The starting design is an 83-residue minibinder set against a SUKH-4 family immunity protein from Micrococcaceae. Its structures, and every gain, loss or tie described here, come from computation rather than measurement.

Target sequence: MNDDQIAEGLAPLVPIGLEDIPLDGNWLEPPFNNDESGRAVIFNDGDFQFVAVNRSTGAVYCVCEDDESLMASSLAQLVDIATVWGAIDRDSVGPEDDDADFAKVAIDFEQRLKKIDPAAARPNEFWSLYAEELSNSS

Starting binder: SFLEEGIDPTDPKDVKLLILRVLRFIKAVEKLGLTEENRERVDRVKEHAKELARKDPDKEKVVRKIFEAMEDLFQGVLADILQ

Structure prediction before any mutation:
């Protein structure tokens, strides 16, 4: 995938949908720099973490140091997952007086995630960790 | 104490979940608008989170630093809101 194809794949999320993705940093514009593996860097948070797109497969990874997790198997699946996440009625970090509501939201999100992208729904991948963190917010 | 909240700094999953919790808290705080002092506090929390993500840090010490920095940030944000 070249930079124009990557930008086109992300276009449904621009600008509001990208802000719903639970990352703190800067979503980048083409031309994209490459990481060490030749993947396109589409987001960074200084030297702490970045998001990379495999140009051969379209798979999207969140990378922090030597640890990486799958965000989506393709840009189209990322768009669908991010749309579901953004549709969840979550404000900022608020009081934990509705723990049961967050647990139900997390279960529902994981079920929808699994239908969109079974690989991204595996334990310890990007969205699965956020669902787990959400269910633990009390 | 931070350790009494059920975080095991030697468990890689607990480390990842703590880092995610920190980033969510920072994102929520940034929506409120930050003074320069609170921006520096956010930067300090992020720096400790990066230290925790490295392969060979003293995990227990870094986790304590994160909680101390988060408490400092929380108090700084409260002070700004109450003005």
């Amino acid at each position: 995938m070249n930079d124009d194809q990557i930008a086109e794949g992300l276009a449904p999320l621009v600008p509001i949908g990208l802000e719903d993705i639970p990352l703190d940093g800067n979503w980048l514009e083409p031309p994209f720099n490459n990481d060490e593996s030749g993947r396109a860097v589409i987001f960074n948070d200084g030297d702490f973490q970045f998001v990379a797109v495999n140009r051969s497969t379209g798979a999207v990874y969140c990378v922090c140091e030597d640890d990486e997790s799958l965000m989506a198997s393709s840009l189209a699946q990322l768009v669908d997952i991010a749309t579901v996440w953004g549709a969840i009625d979550r404000d900022s970090v608020g009081p934990e007086d509705d723990d049961a509501d967050f647990a139900k939201v997390a279960i529902d999100f994981e079920q929808r995630l699994k239908k969109i992208d079974p690989a991204a729904a595996r334990p310890n991948e990007f969205w699965s960790l956020y669902a787990e963190e959400l269910s633990n917010s009390s | 104490s931070f350790l009494e909240e059920g975080i095991d700094p030697t468990d890689p999953k607990d480390v990842k979940l703590l880092i995610l919790r920190v980033l969510r808290f920072i994102k929520a705080v940034e929506k409120l608008g930050l003074t320069e002092e609170n921006r520096e506090r956010v930067d300090r929390v992020k720096e400790h989170a990066k230290e925790l993500a490295r392969k060979d840090p003293d995990k227990e010490k870094v986790v304590r630093k994160i909680f101390e920095a988060m408490e400092d940030l929380f108090q700084g944000v409260l002070a700004d809101i109450l003005q």

The binder presents two helices to a largely acidic surface. On the first, Leu17 and Leu20 rest against a target helix around Leu129. Lys13 forms a salt bridge with the target's Glu132, Lys16 with Asp67, and Arg21 and Arg24 with Glu133. The second helix sets Lys50 against the target's Phe48, and Lys55, in the following loop, pairs with the target's Asp66. Each mutant is compared with the reference, the best design up to that point.

With glycine in place of Lys55, predicted affinity is maintained. The lysine packs against the target's Asp66 and pairs with its charge, whereas glycine makes no lasting contact. This loop salt bridge appears dispensable, and the starting design remains the reference.

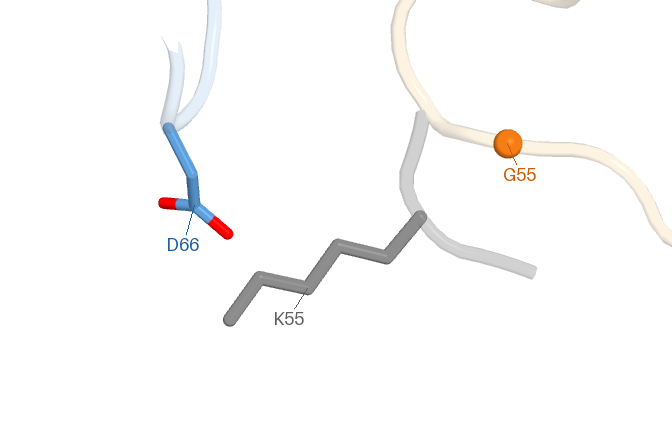
Glycine in place of Lys55 near Asp66, with the old side chain in gray, the new residue in orange and the target in blue. Each close-up shows one of several predicted models, with close polar atoms joined by dashes; only those that persist from model to model count as bonds in the text.

Arginine in place of Lys16, on the first helix, is computed to be neutral. It keeps the salt bridge to the target's Asp67, adds a hydrogen bond to Ser69 and packs against Leu129. Either basic residue seems to serve, and the lysine stays.

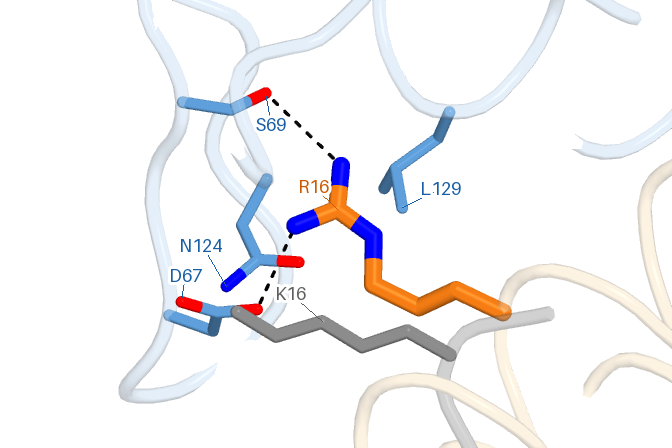
Arginine in place of Lys16, with the target's Asp67, Ser69, Asn124 and Leu129.

The binder bearing serine in place of Leu20 is predicted to perform like the reference. Leucine lies against the target's Leu129 and Tyr130, which the small serine only grazes. Elsewhere, salt bridges from binder residues 24 and 55 disappear while residues 16, 27 and 46 gain packing, perhaps in compensation. Leucine is retained.

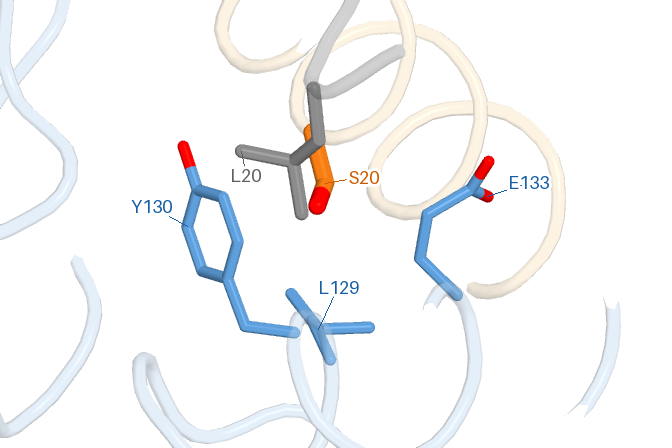
Serine in place of Leu20, with the target's Leu129, Tyr130 and Glu133.

Modelled affinity holds steady with methionine in place of Arg24. This first-helix arginine packs on the target's Tyr130 and bonds to Glu133 and Ser137, but also lies near the like-charged Arg90. Methionine packs on Tyr130 and Glu133, so the lost polar bonds may be offset by relief from repulsion. The reference is unchanged.

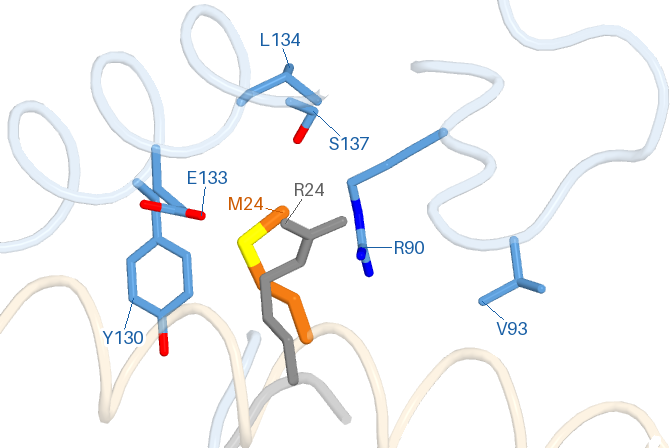
Methionine in place of Arg24, with the target's Arg90, Tyr130, Glu133 and Ser137.

For phenylalanine in place of Ala28, further along the same helix, the computed verdict is a tie. Alanine has no stable partner, while the ring reaches the target's Gly94 and Pro95. The added contact brings no evident benefit and is not kept.

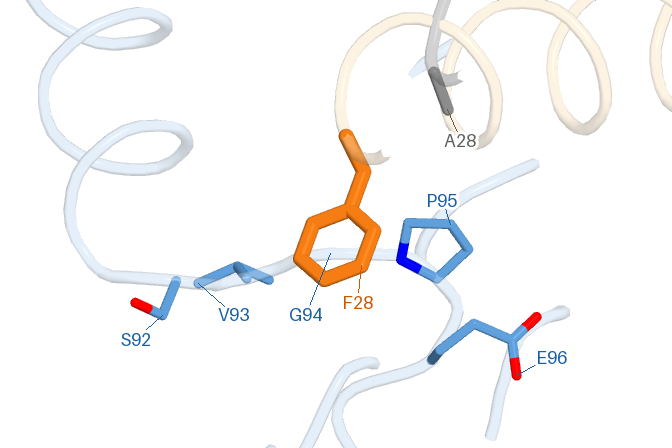
Phenylalanine in place of Ala28, beside the target's Gly94 and Pro95.

A mutant with tyrosine in place of Lys50 matches the reference in prediction. Both side chains pack from the second helix onto the target's Phe48, and tyrosine also touches and hydrogen-bonds to Asp45. The shared packing may be what counts, and lysine stays.

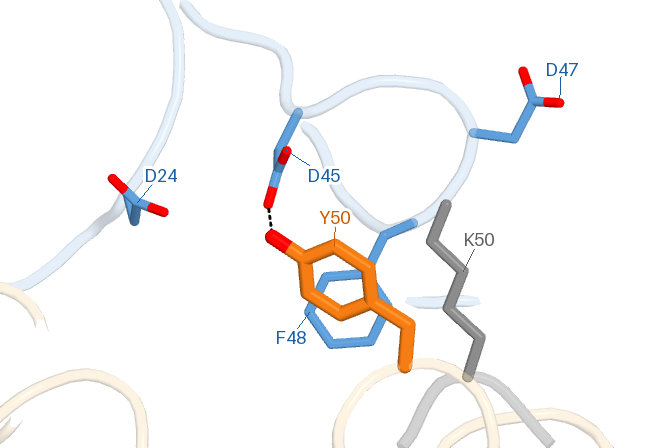
Tyrosine in place of Lys50, with the target's Asp45, Asp47 and Phe48.

Predicted affinity decreases with tyrosine in place of Arg54. This loop arginine only brushes the target's Glu65, and the mutant cannot be positioned reliably. A flexible cation may suit the acidic surroundings better than a ring, though so faint a contact leaves the cause uncertain. The replacement is dropped.

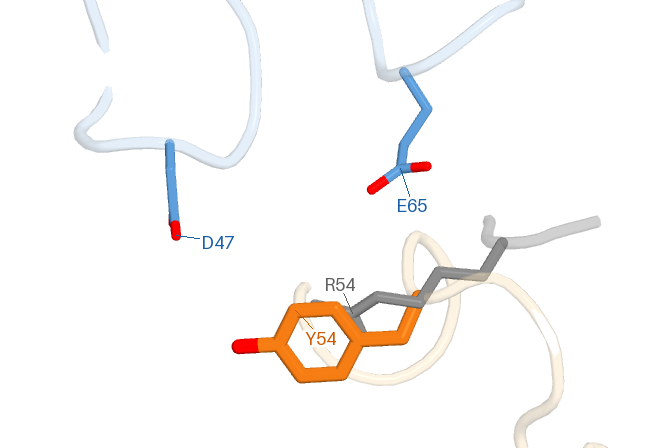
Tyrosine in place of Arg54, with the target's Asp47 and Glu65.

Lysine in place of Ala53, at the end of the second helix, registers as a computed loss. Alanine lightly touches the target's Cys64 and Glu65, while the lysine mutant has no dependable placement. There may be too little room for a long side chain, whatever its charge, and alanine remains.

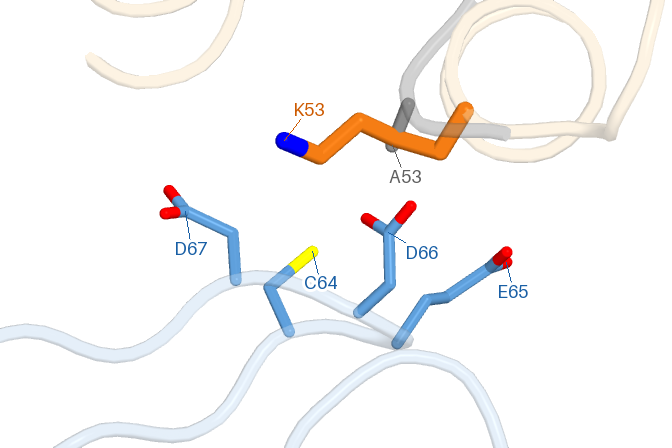
Lysine in place of Ala53, with the target's Cys64, Glu65, Asp66 and Asp67.

The binder with glycine in place of Lys16 is predicted to fall far below the reference. The side chain that pairs with the target's Asp67 is gone, and no trustworthy pose emerges. Since arginine is tolerated, the position probably needs a long basic residue, although glycine may also weaken the helix. Lysine is kept.

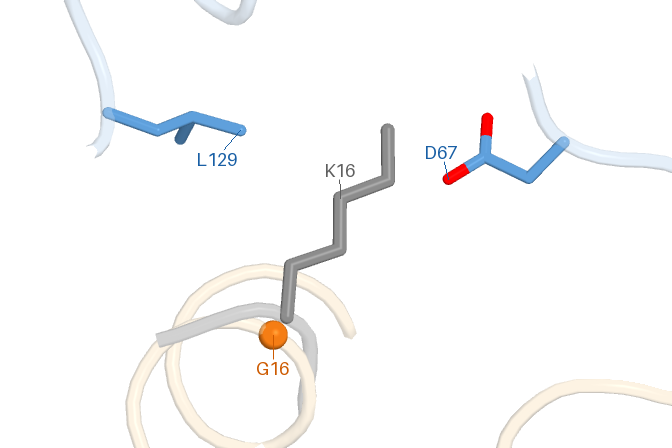
Glycine in place of Lys16, laid onto the earlier design's pose, with the target's Asp67 and Leu129.

With asparagine in place of Leu17, expected affinity declines. Leucine packs from the first helix against the target's Leu129, Glu132 and Glu133, whereas the mutant's position is uncertain. A short polar amide is probably a poor cover for Leu129 and the glutamates' aliphatic stems, and it is not adopted.

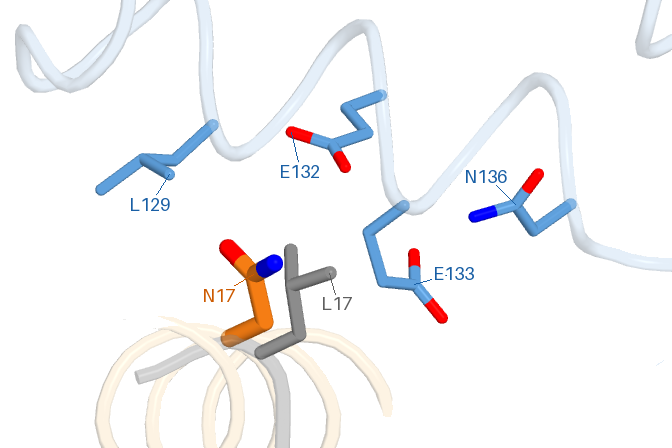
Asparagine in place of Leu17, with the target's Leu129, Glu132, Glu133 and Asn136.

Glutamate in place of Arg24 yields a large computed loss. The mutant has no reliable pose to set beside arginine's bonds to the target's Glu133 and Ser137. Because uncharged methionine is tolerated, repulsion from Glu133 is a likelier cause than the missing salt bridge alone. The starting design is still the reference.

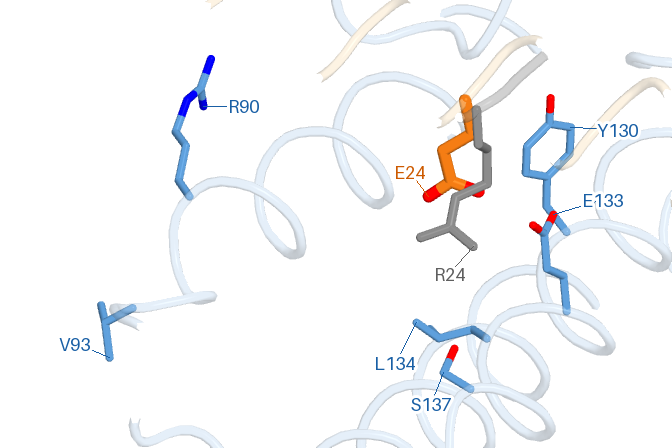
Glutamate in place of Arg24, with the target's Arg90, Tyr130, Glu133 and Ser137.

The binder bearing arginine in place of Lys13 is predicted to outperform the reference by a wide margin. Lysine offers only a salt bridge to the target's Glu132. Arginine keeps it, hydrogen-bonds to Asn124 and the backbone of Pro123, and packs against both residues and Leu129. Its broad guanidinium group, with several hydrogen-bond donors, plausibly ties the target's loop and helix to a single anchor. Some contacts from binder residues 27 and 46 are lost, yet this mutant becomes the reference.

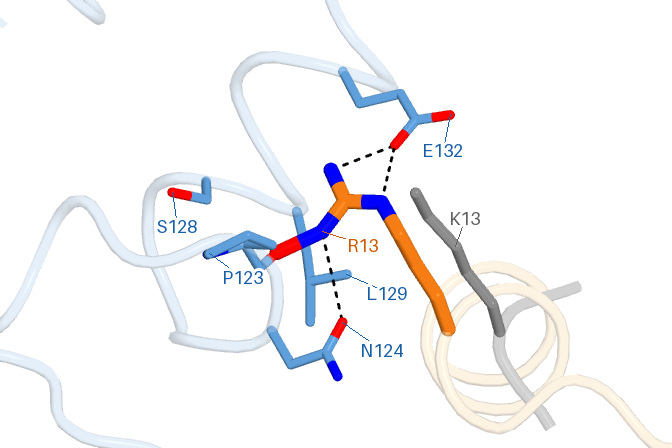
Arginine in place of Lys13, with the target's Pro123, Asn124, Ser128, Leu129 and Glu132.

Modelled affinity increases with methionine in place of Leu23. Both pack from the first helix onto the target's Phe48, and the binder's Lys46 now joins them. The flexible thioether side chain may fit the ring better, though the contacts say little about why. Methionine is carried forward alongside Arg13.

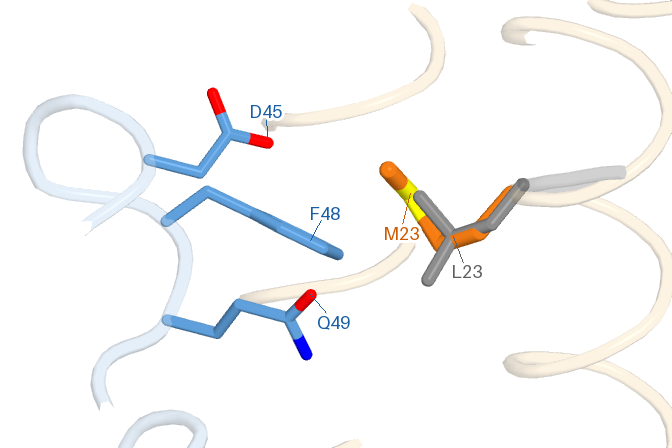
Methionine in place of Leu23, with the target's Asp45, Phe48 and Gln49.

For lysine in place of Glu30, the calculation returns a large loss. The first-helix glutamate lies near the target's like-charged Asp24, and lysine turns that encounter into packing and a salt bridge. However, the binder's Arg13 loses its hydrogen bond to the Pro123 backbone, and its Ala53 loses a backbone bond to Asp67. The new pair may pull the binder away from more valuable contacts, so glutamate stays.

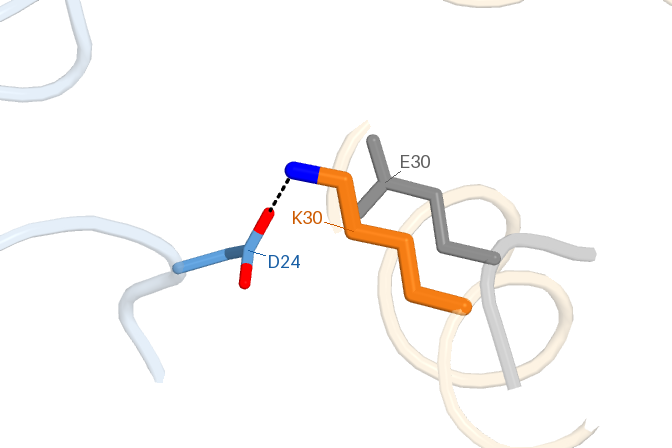
Lysine in place of Glu30, opposite the target's Asp24.

A mutant with glutamate in place of Pro12 surpasses the reference in prediction. Proline, at the start of the first helix, has no lasting contact, whereas glutamate packs against the target's Asn124 and hydrogen-bonds to it. An acid can apparently help on this acidic target when it faces a neutral amide. Glu12 joins Arg13 and Met23 in the reference.

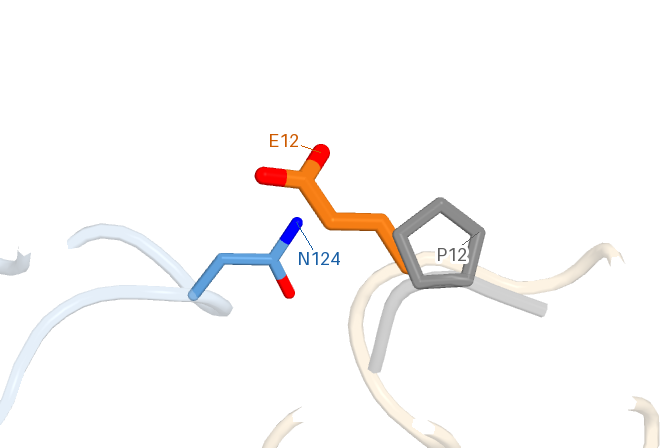
Glutamate in place of Pro12, next to the target's Asn124.

In this new background, lysine in place of Glu30 lowers predicted affinity. Glutamate now has no steady partner, and lysine again pairs with the target's Asp24. Binder residues 13, 27 and 46 gain polar contacts, but Glu12 lets go of the target's Asn124 and Arg13 again loses the Pro123 backbone. That recurring loss suggests a cost at the far end of the helix, and the replacement is set aside.

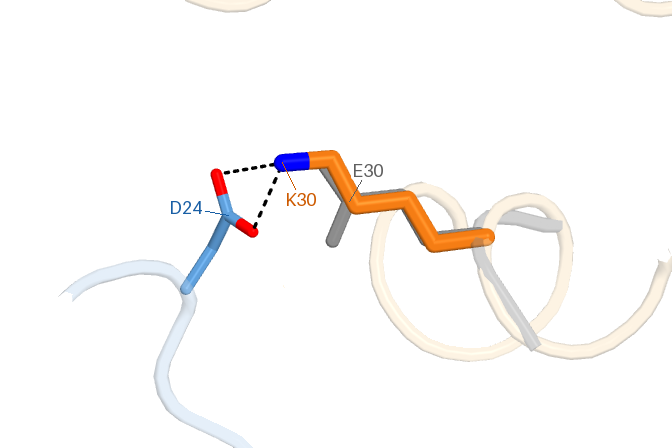
Lysine in place of Glu30 near the target's Asp24, with the old binder laid onto the new pose.

Proline in place of Glu4 is neutral by computation. Neither residue makes a sustained contact with the target from this loop near the amino terminus, which probably explains the indifference. The reference stands.

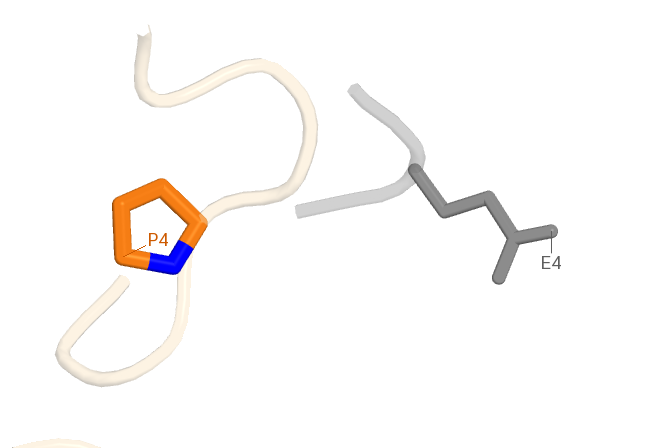
Proline in place of Glu4, with the old binder laid onto the new pose and no target residue close enough to draw.

The binder bearing isoleucine in place of Arg24 is predicted to underperform the reference. By now arginine only skims the target's Tyr130, and isoleucine packs against it. The binder's Lys46 gains a salt bridge to Asp45, but its Glu12 loses packing on Asn124. A β-branched residue may sit less comfortably in this helix than arginine or methionine, although methionine was tried in a different background. Arginine is retained.

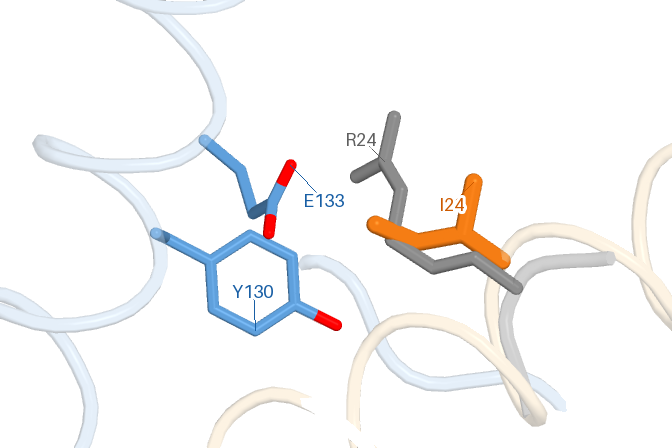
Isoleucine in place of Arg24, with the target's Tyr130 and Glu133.

The best design overall carries Glu12, Arg13 and Met23. Its predicted binding is far better than that of the starting design, and its interface is modelled with confidence.

Final binder: SFLEEGIDPTDERDVKLLILRVMRFIKAVEKLGLTEENRERVDRVKEHAKELARKDPDKEKVVRKIFEAMEDLFQGVLADILQ

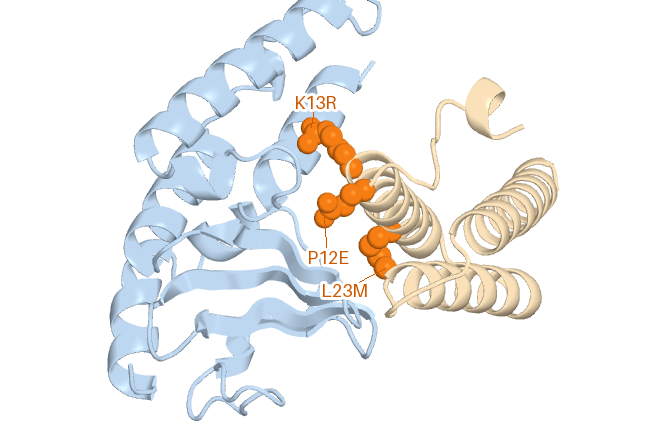
The whole final complex, with the target in pale blue, the binder in pale orange and the side chains that differ from the start as orange spheres.

The predictions favor a firm hold on the target's Pro123–Asn124 loop and the adjoining helix. Arginine at binder position 13 gives the largest gain, and in the final model it bonds to the target's Pro123 backbone, Ser128 and Glu132. Beside it, the models prefer glutamate at 12 to engage Asn124, lysine or arginine at 16 for Asp67, and hydrophobic leucine at 17 against Leu129. At the target's Phe48, they favor methionine at binder position 23 and accept lysine or tyrosine at 50. Where the binder meets the target's Cys64 to Asp67, they prefer a small alanine at 53 and arginine at 54. Binder positions 4, 20, 28 and 55 each tolerate the replacement tried.

The predictions disfavor glycine at binder position 16, asparagine at 17, glutamate or isoleucine at 24, lysine at 53 and tyrosine at 54. They also disfavor lysine at 30 despite its salt bridge: on this target, a new charge pair appears to be a poor trade when it loosens the contacts around binder positions 12 and 13.